Researcher: A phenylalanine stands out in the N-terminal loop of our target, a DUF1540 domain-containing protein from Nocardia ignorata. The binder facing it is an antibody Fv, numbered sequentially along each chain.

The target sequence is: MAGLVFKCTVSDCSYNHDGCHAYAINVADNNGSADCGTFIPLSIKGGLDTVTSMVGACQRADCLHNRHLECAASDTHVGPGEGEHTARCLTYSAR

The starting design is: VH: QVQLVQSGAEVKKPGSSVKVSCKASGGTFSRYVISWVRQAPGQGLEWMGGIFPLRGSTNYAQKFQGRVTITADESTSTAYMELSSLRSEDTAVYYCARLAPGRKKALDIWGQGTMVTVSS VL: DIQMTQSPSTLSASVGDRVTITCRASRDIEEYVAWYQQKPGKAPKLLIYLASRLQSGVPSRFSGSGSGTEFTLTISSLQPDDFATYYCQQRYINSPFTFGGGTKVEIK

Co-folded model of the target and the binder:
Amino acid sequence: MAGLVFKCTVSDCSYNHDGCHAYAINVADNNGSADCGTFIPLSIKGGLDTVTSMVGACQRADCLHNRHLECAASDTHVGPGEGEHTARCLTYSAR
Amino acid sequence: QVQLVQSGAEVKKPGSSVKVSCKASGGTFSRYVISWVRQAPGQGLEWMGGIFPLRGSTNYAQKFQGRVTITADESTSTAYMELSSLRSEDTAVYYCARLAPGRKKALDIWGQGTMVTVSS
Amino acid sequence: DIQMTQSPSTLSASVGDRVTITCRASRDIEEYVAWYQQKPGKAPKLLIYLASRLQSGVPSRFSGSGSGTEFTLTISSLQPDDFATYYCQQRYINSPFTFGGGTKVEIK
Repeated sequence: MAGLVFKCTVSDCSYNHDGCHAYAINVADNNGSADCGTFIPLSIKGGLDTVTSMVGACQRADCLHNRHLECAASDTHVGPGEGEHTARCLTYSAR
Repeated sequence: QVQLVQSGAEVKKPGSSVKVSCKASGGTFSRYVISWVRQAPGQGLEWMGGIFPLRGSTNYAQKFQGRVTITADESTSTAYMELSSLRSEDTAVYYCARLAPGRKKALDIWGQGTMVTVSS
Repeated sequence: DIQMTQSPSTLSASVGDRVTITCRASRDIEEYVAWYQQKPGKAPKLLIYLASRLQSGVPSRFSGSGSGTEFTLTISSLQPDDFATYYCQQRYINSPFTFGGGTKVEIK
């Protein structure tokens, strides 16, 4: 299972231009939220034009899909977090 | 810019196996998701499986599970598809293709195809 | 697996005709449909992704529409270069790729 980023709907992320173009994303723990720690809210777009993004690390060890701090889900999706300029893994599922 | 070049046509006997190569140029090969798609003469397109070389992870269509092996060699930027226990119905053109970046979920770059003929 | 039912299987048309091809998915796949053109002896070529977005280098006479379970590919004014077979494809979340059966567009 590759942990591919299937989609990201956080349009103000600098890595998101028709999907995530980050080399990899980190899923962080933010007060119980499974946040995308790679989120960058700059006015410019960046990332790698030829890369299919994946979850490189996941700090939510309580997630059903977490294996050895990696993501075992085949596809993941990222959406708006609780606050402005935040993003979270919507694939997160507590064990 | 990014190209996929496949190995040449093969003629095989039933019960044997075939290994088709797909060499990538351009980009960062380890980050490509490479799929294999076949097409029997006069038929439609059929996904066989794929590989993500960075993780070494593979996924196979259920129909081919147990007969297909997909591998990658990062040092040569080459993916391989091996199909075993060949039968006449495996006669087809075999394509490799790259999953487009972002959320397109489409195959944007295709190899030229490799004809594999299985005959007795 | 998600089935893609494509119609018609064969279509006869003349240069200048408006051509419409449909695909139905066996379940809701949002906009995750691509369309390909394939000419004899050649690999498929991506035309449309995300149901309606035109791939770079594809002529604007090609367009796509739909979401959910029903999708169409339209060629607004058929050109001689457009006589080919067309396939829809889905790759929805946690699904293997599946293709429609194809539509052969032939000269009338």

How do they meet?

Modeller: Structures and outcomes here are computed, not measured, with each effect drawn from a comparison of predicted interfaces. That phenylalanine, target F6, lies against light Y32, light I93 and heavy K105. Heavy V33 and F52 cover target L4. Salt bridges join light E30 to target K7, light R53 and heavy R103 to target D18, heavy R55 to target E70, and light R91 to target D75.

Researcher: What does heavy N59→F + heavy K105→H do?

Modeller: Predicted binding is improved, and this variant becomes the incumbent. In CDR-H2, N59 has no lasting contact, whereas the phenylalanine rests on target A2. In CDR-H3, the histidine gives up the lysine's packing and backbone hydrogen bond with target F6. Elsewhere, heavy S57 and K104 gain hydrogen bonds to the backbones of target M1 and V5, respectively, while heavy R103 loses contacts with target K7, D18 and G19. Better coverage of the target's N-terminus may outweigh the losses, but neither edit can be credited alone.

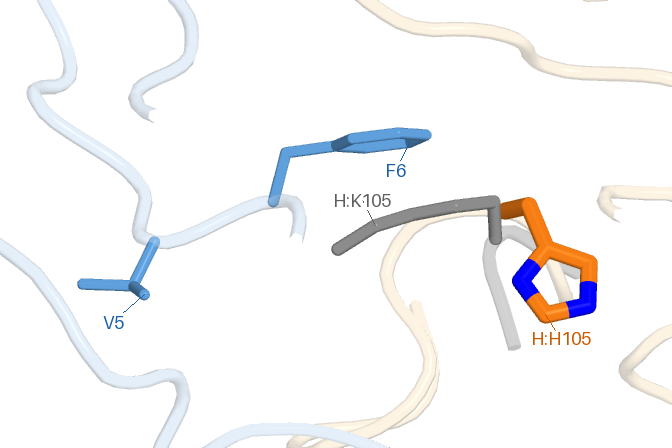
Heavy K105→H is shown near target V5 and F6, with the old side chain gray, the new one orange and target residues blue. In every panel, a dashed line is a polar contact in that particular model; the discussion ignores those that don't recur across predictions.

Researcher: What about light I93→W, in CDR-L3?

Modeller: It brings a large predicted loss. The isoleucine sits against target F6 and D75. With tryptophan, the complex has no reliable modelled arrangement, so a poor fit for the larger ring is only a guess.

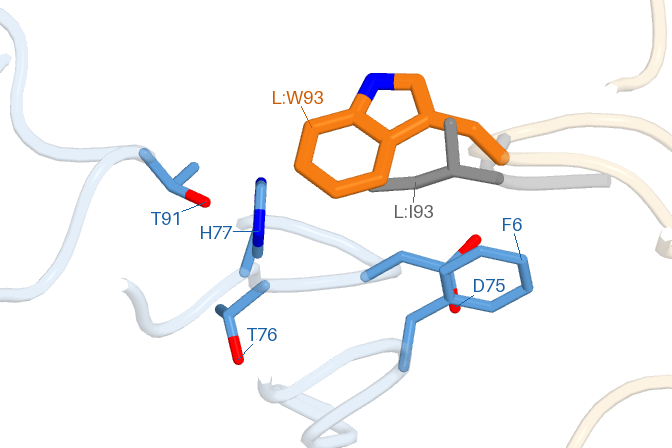
Light I93→W is shown with target F6, D75, T76, H77 and T91.

Researcher: And heavy R55→F, in CDR-H2?

Modeller: That is computed to be strongly unfavorable. Besides pairing with target E70, the arginine lies along target A2 and M54 and hydrogen-bonds to the backbones of target V55 and C71. Phenylalanine offers neither charge nor side-chain donors, which may explain the result, though its own placement is uncertain.

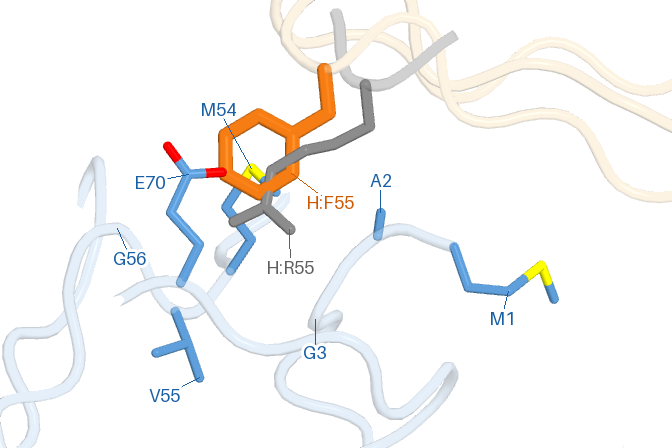
Heavy R55→F is shown among target residues including A2, M54, V55 and E70.

Researcher: How does heavy R103→K + light L50→P fare?

Modeller: Predicted binding is sharply reduced. In the incumbent, heavy R103 in CDR-H3 only grazes target D18, while light L50 in CDR-L2 rests against it. The variant cannot be placed with confidence. Lysine keeps the charge, and proline could distort its loop, but the two effects cannot be separated.

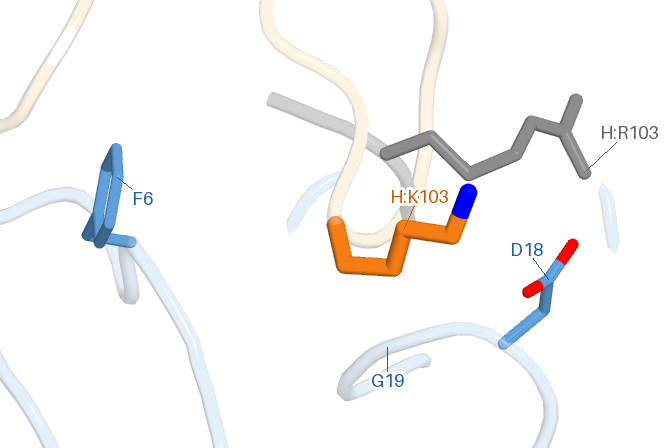
Heavy R103→K appears beside target F6, D18 and G19.

Researcher: What happens with heavy R55→T?

Modeller: It is expected to hurt. Threonine can form hydrogen bonds, but it is neutral and probably too short to replace arginine's links to target E70 and the backbones of V55 and C71. There is no dependable structure to confirm that.

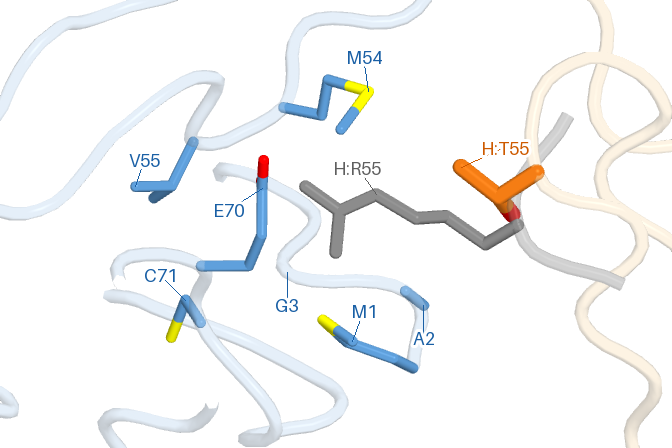
Heavy R55→T is drawn with target residues including M54, V55, E70 and C71.

Researcher: And heavy Y32→N, in CDR-H1?

Modeller: This is a predicted gain, and the edit joins the incumbent. The tyrosine only brushes target T50, whereas asparagine hydrogen-bonds to its backbone. A small amide seems to suit this stretch of loop better than a scarcely used ring. Some hydrogen bonds disappear, however: heavy R31 to the target Y23 backbone, heavy R55 to the target C71 backbone, and heavy K104 to target S53. The contacts therefore explain the gain only partly.

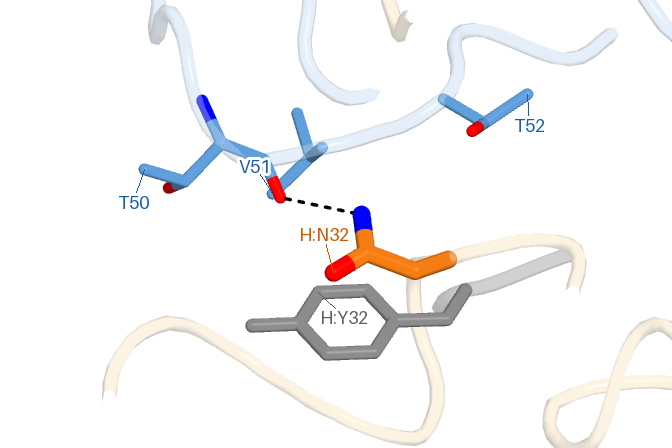
Heavy Y32→N is shown beside target T50, V51 and T52.

Researcher: From there, what does heavy R55→Y + light N94→G give?

Modeller: The pair is expected to hurt badly. In this incumbent, heavy R55 contacts target M54 and pairs with target E70, while light N94 in CDR-L3 makes backbone-mediated hydrogen bonds with target D75. Tyrosine removes the charge, and glycine may loosen the light loop. With two edits and no trustworthy pose, the blame cannot be divided.

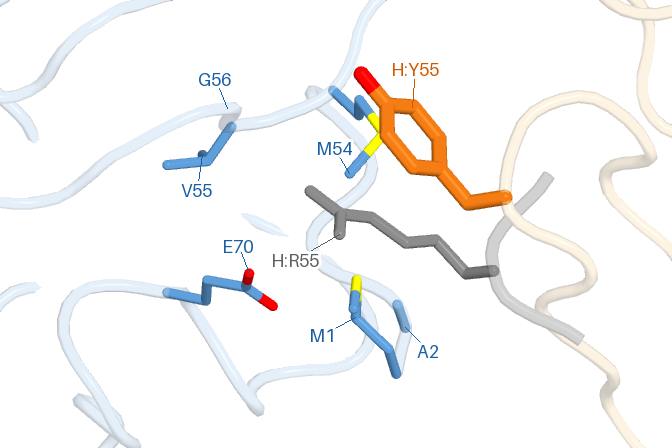
Heavy R55→Y appears with target residues including A2, M54, V55 and E70.

Researcher: How does light I93→W behave on the present incumbent?

Modeller: Predicted binding is reduced, so isoleucine stays. This time the tryptophan can be placed. It keeps the isoleucine's contacts with target F6 and D75 and also reaches target T76, H77 and T91. Those contacts do not explain the loss, but they show that touching more of the target need not mean fitting it better.

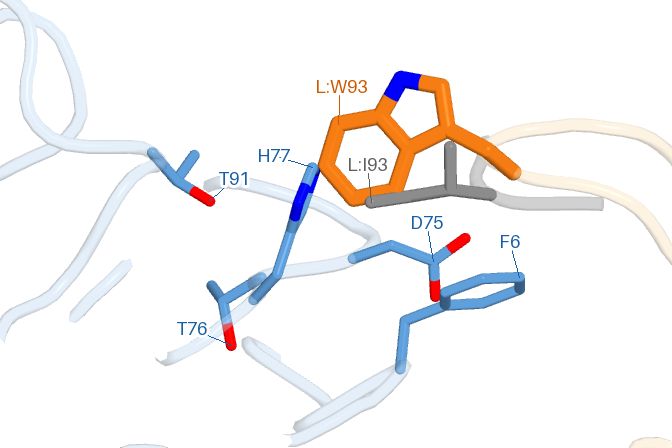
Light I93→W is drawn beside target F6, D75, T76, H77 and T91.

Researcher: What about light R91→H, in the same loop?

Modeller: The predicted loss is large. The arginine leans on target F6 and forms a salt bridge with target D75. Histidine is shorter and mostly neutral, so it plausibly cannot do both jobs, although the variant's geometry is unresolved.

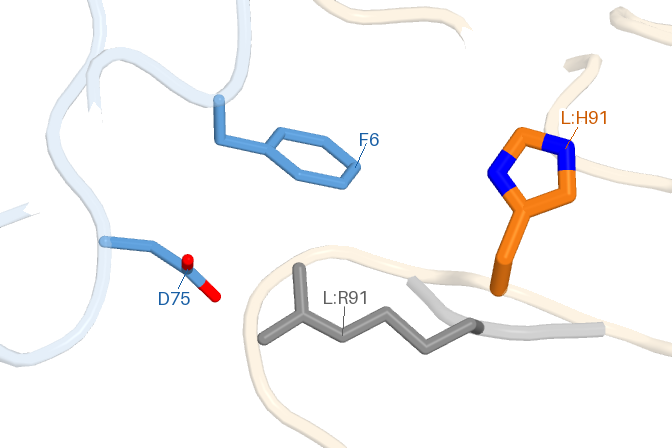
Light R91→H, laid onto the earlier design's pose, is shown with target F6 and D75.

Researcher: And light E30→Y + light L50→H?

Modeller: Together they are computed to be unfavorable. Light E30 in CDR-L1 loses its salt bridge to target K7, and light L50 loses its packing against target D18. Neither new ring finds a stable partner. Either missing contact, or both, could be responsible.

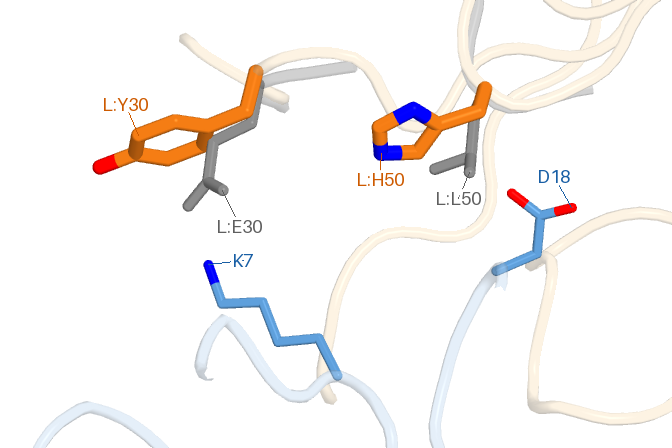
Light E30→Y + light L50→H are shown with target K7 and D18.

Researcher: What does heavy L54→F do, in CDR-H2?

Modeller: It is expected to help, and it is carried into the incumbent. Both side chains lie against target M54, but an aromatic face may suit methionine's polarizable sulfur better. Heavy R31 also gains hydrogen bonds to the backbones of target Y23 and T52, and heavy R55 recovers its bond to the target C71 backbone. Some of the benefit may thus come from settling nearby residues.

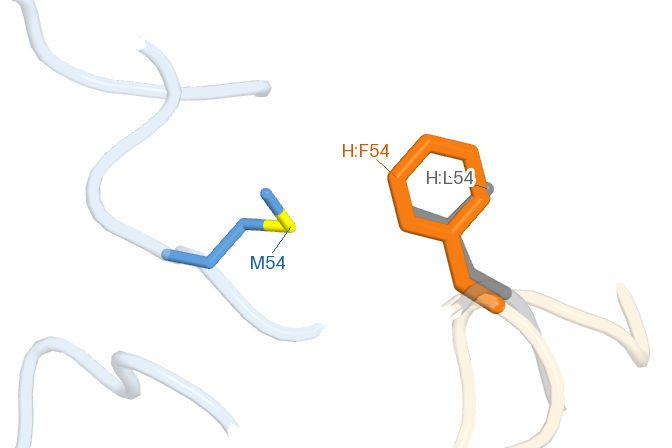
Heavy L54→F is shown next to target M54.

Researcher: And light Y49→F, in the framework?

Modeller: Predicted binding is essentially unchanged, and the incumbent keeps its tyrosine. That residue touches target D18 and hydrogen-bonds to it, while phenylalanine makes no persistent contact. The bond appears to add little, perhaps because light R53 already pairs with the same aspartate.

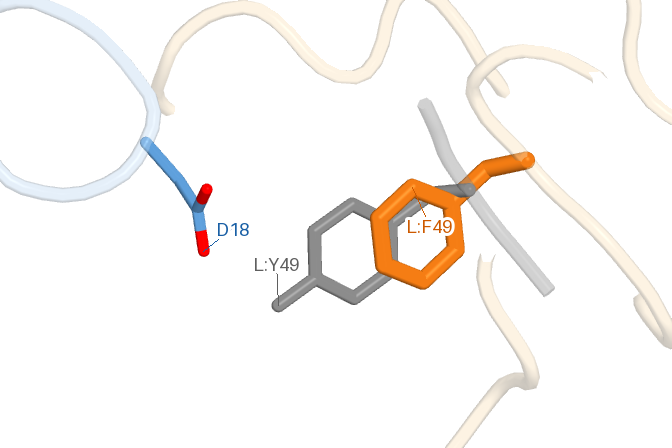
Light Y49→F is shown next to target D18.

Researcher: How does heavy R55→L turn out?

Modeller: It is computed to be highly unfavorable. Leucine keeps contact with target M54 and adds target A2, but the salt bridge to target E70 and the bonds to the V55 and C71 backbones are gone. This suggests that hydrophobic packing cannot stand in for arginine's charged tip.

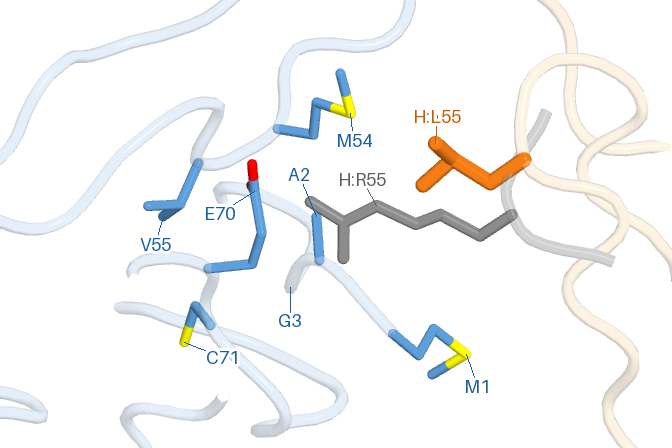
Heavy R55→L is drawn with target residues including A2, M54, V55, E70 and C71.

Researcher: What about light Y32→W, in CDR-L1?

Modeller: That gives a predicted loss. Either ring rests on target F6 and K7, so the local contacts offer no explanation. Elsewhere, heavy R55 loses its bond to the target C71 backbone, which might reflect a small shift caused by the bulkier ring.

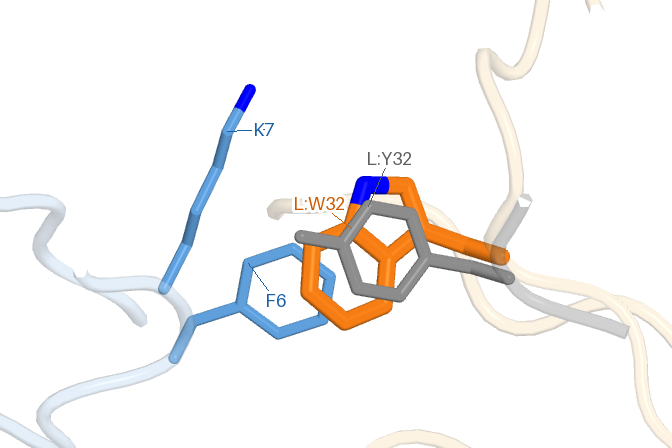
Light Y32→W appears beside target F6 and K7.

Researcher: And heavy R55→V?

Modeller: Predicted binding is reduced, and arginine remains. Like leucine, valine touches target A2 and M54 but makes none of arginine's polar links. Heavy S57 gains packing with target M1, while heavy R31 loses hydrogen bonds to target Y23 and T52, and light N94 loses one to target D75. The missing charge and donors are again a likely cause.

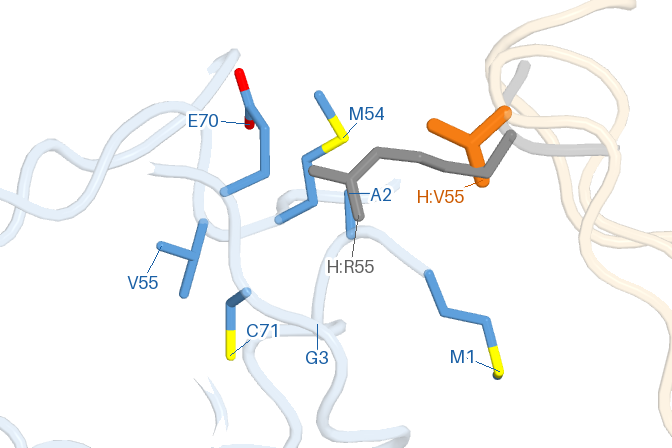
Heavy R55→V is shown with target residues including A2, M54, V55, E70 and C71.

Researcher: Which design comes out best overall?

Modeller: It is the one carrying heavy Y32→N + L54→F + N59→F + K105→H, with the light chain unchanged. Its predicted binding is greatly improved over the start, and its interface is modelled with moderate confidence.

Its sequence is: VH: QVQLVQSGAEVKKPGSSVKVSCKASGGTFSRNVISWVRQAPGQGLEWMGGIFPFRGSTFYAQKFQGRVTITADESTSTAYMELSSLRSEDTAVYYCARLAPGRKHALDIWGQGTMVTVSS VL: DIQMTQSPSTLSASVGDRVTITCRASRDIEEYVAWYQQKPGKAPKLLIYLASRLQSGVPSRFSGSGSGTEFTLTISSLQPDDFATYYCQQRYINSPFTFGGGTKVEIK

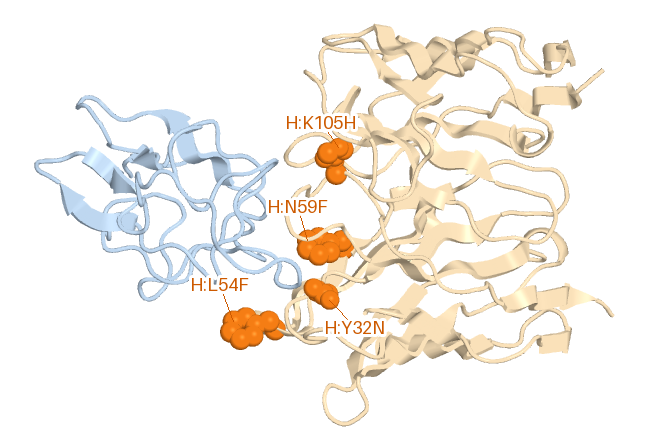
The whole final complex is shown with the target pale blue, the binder pale orange and the side chains that differ from the start as orange spheres.

Researcher: So what does this target want from a binder?

Modeller: The predictions most consistently favor arginine at heavy 55, where one side chain lies along target M54, pairs with target E70 and donates hydrogen bonds to the target backbone. Every replacement tried, whether aromatic, aliphatic or small and polar, comes with a predicted loss. They also favor phenylalanine at heavy 54 against target M54, and a small amide at heavy 32 for the target T50 backbone. Heavy F59, over target A2, is supported only together with heavy H105.

Around target F6 and D75, the predictions favor arginine at light 91, isoleucine at light 93 and tyrosine at light 32, with tryptophan best avoided at the latter two. Keeping light E30, L50 and N94 and heavy R103 looks prudent, though that evidence comes from paired edits, while the hydroxyl of light Y49 seems dispensable. Overall, they favor preserving the arginine salt bridges to target E70 and D75 and refining the fit around them, without trading charge for hydrophobic contact or adding bulk beside target F6.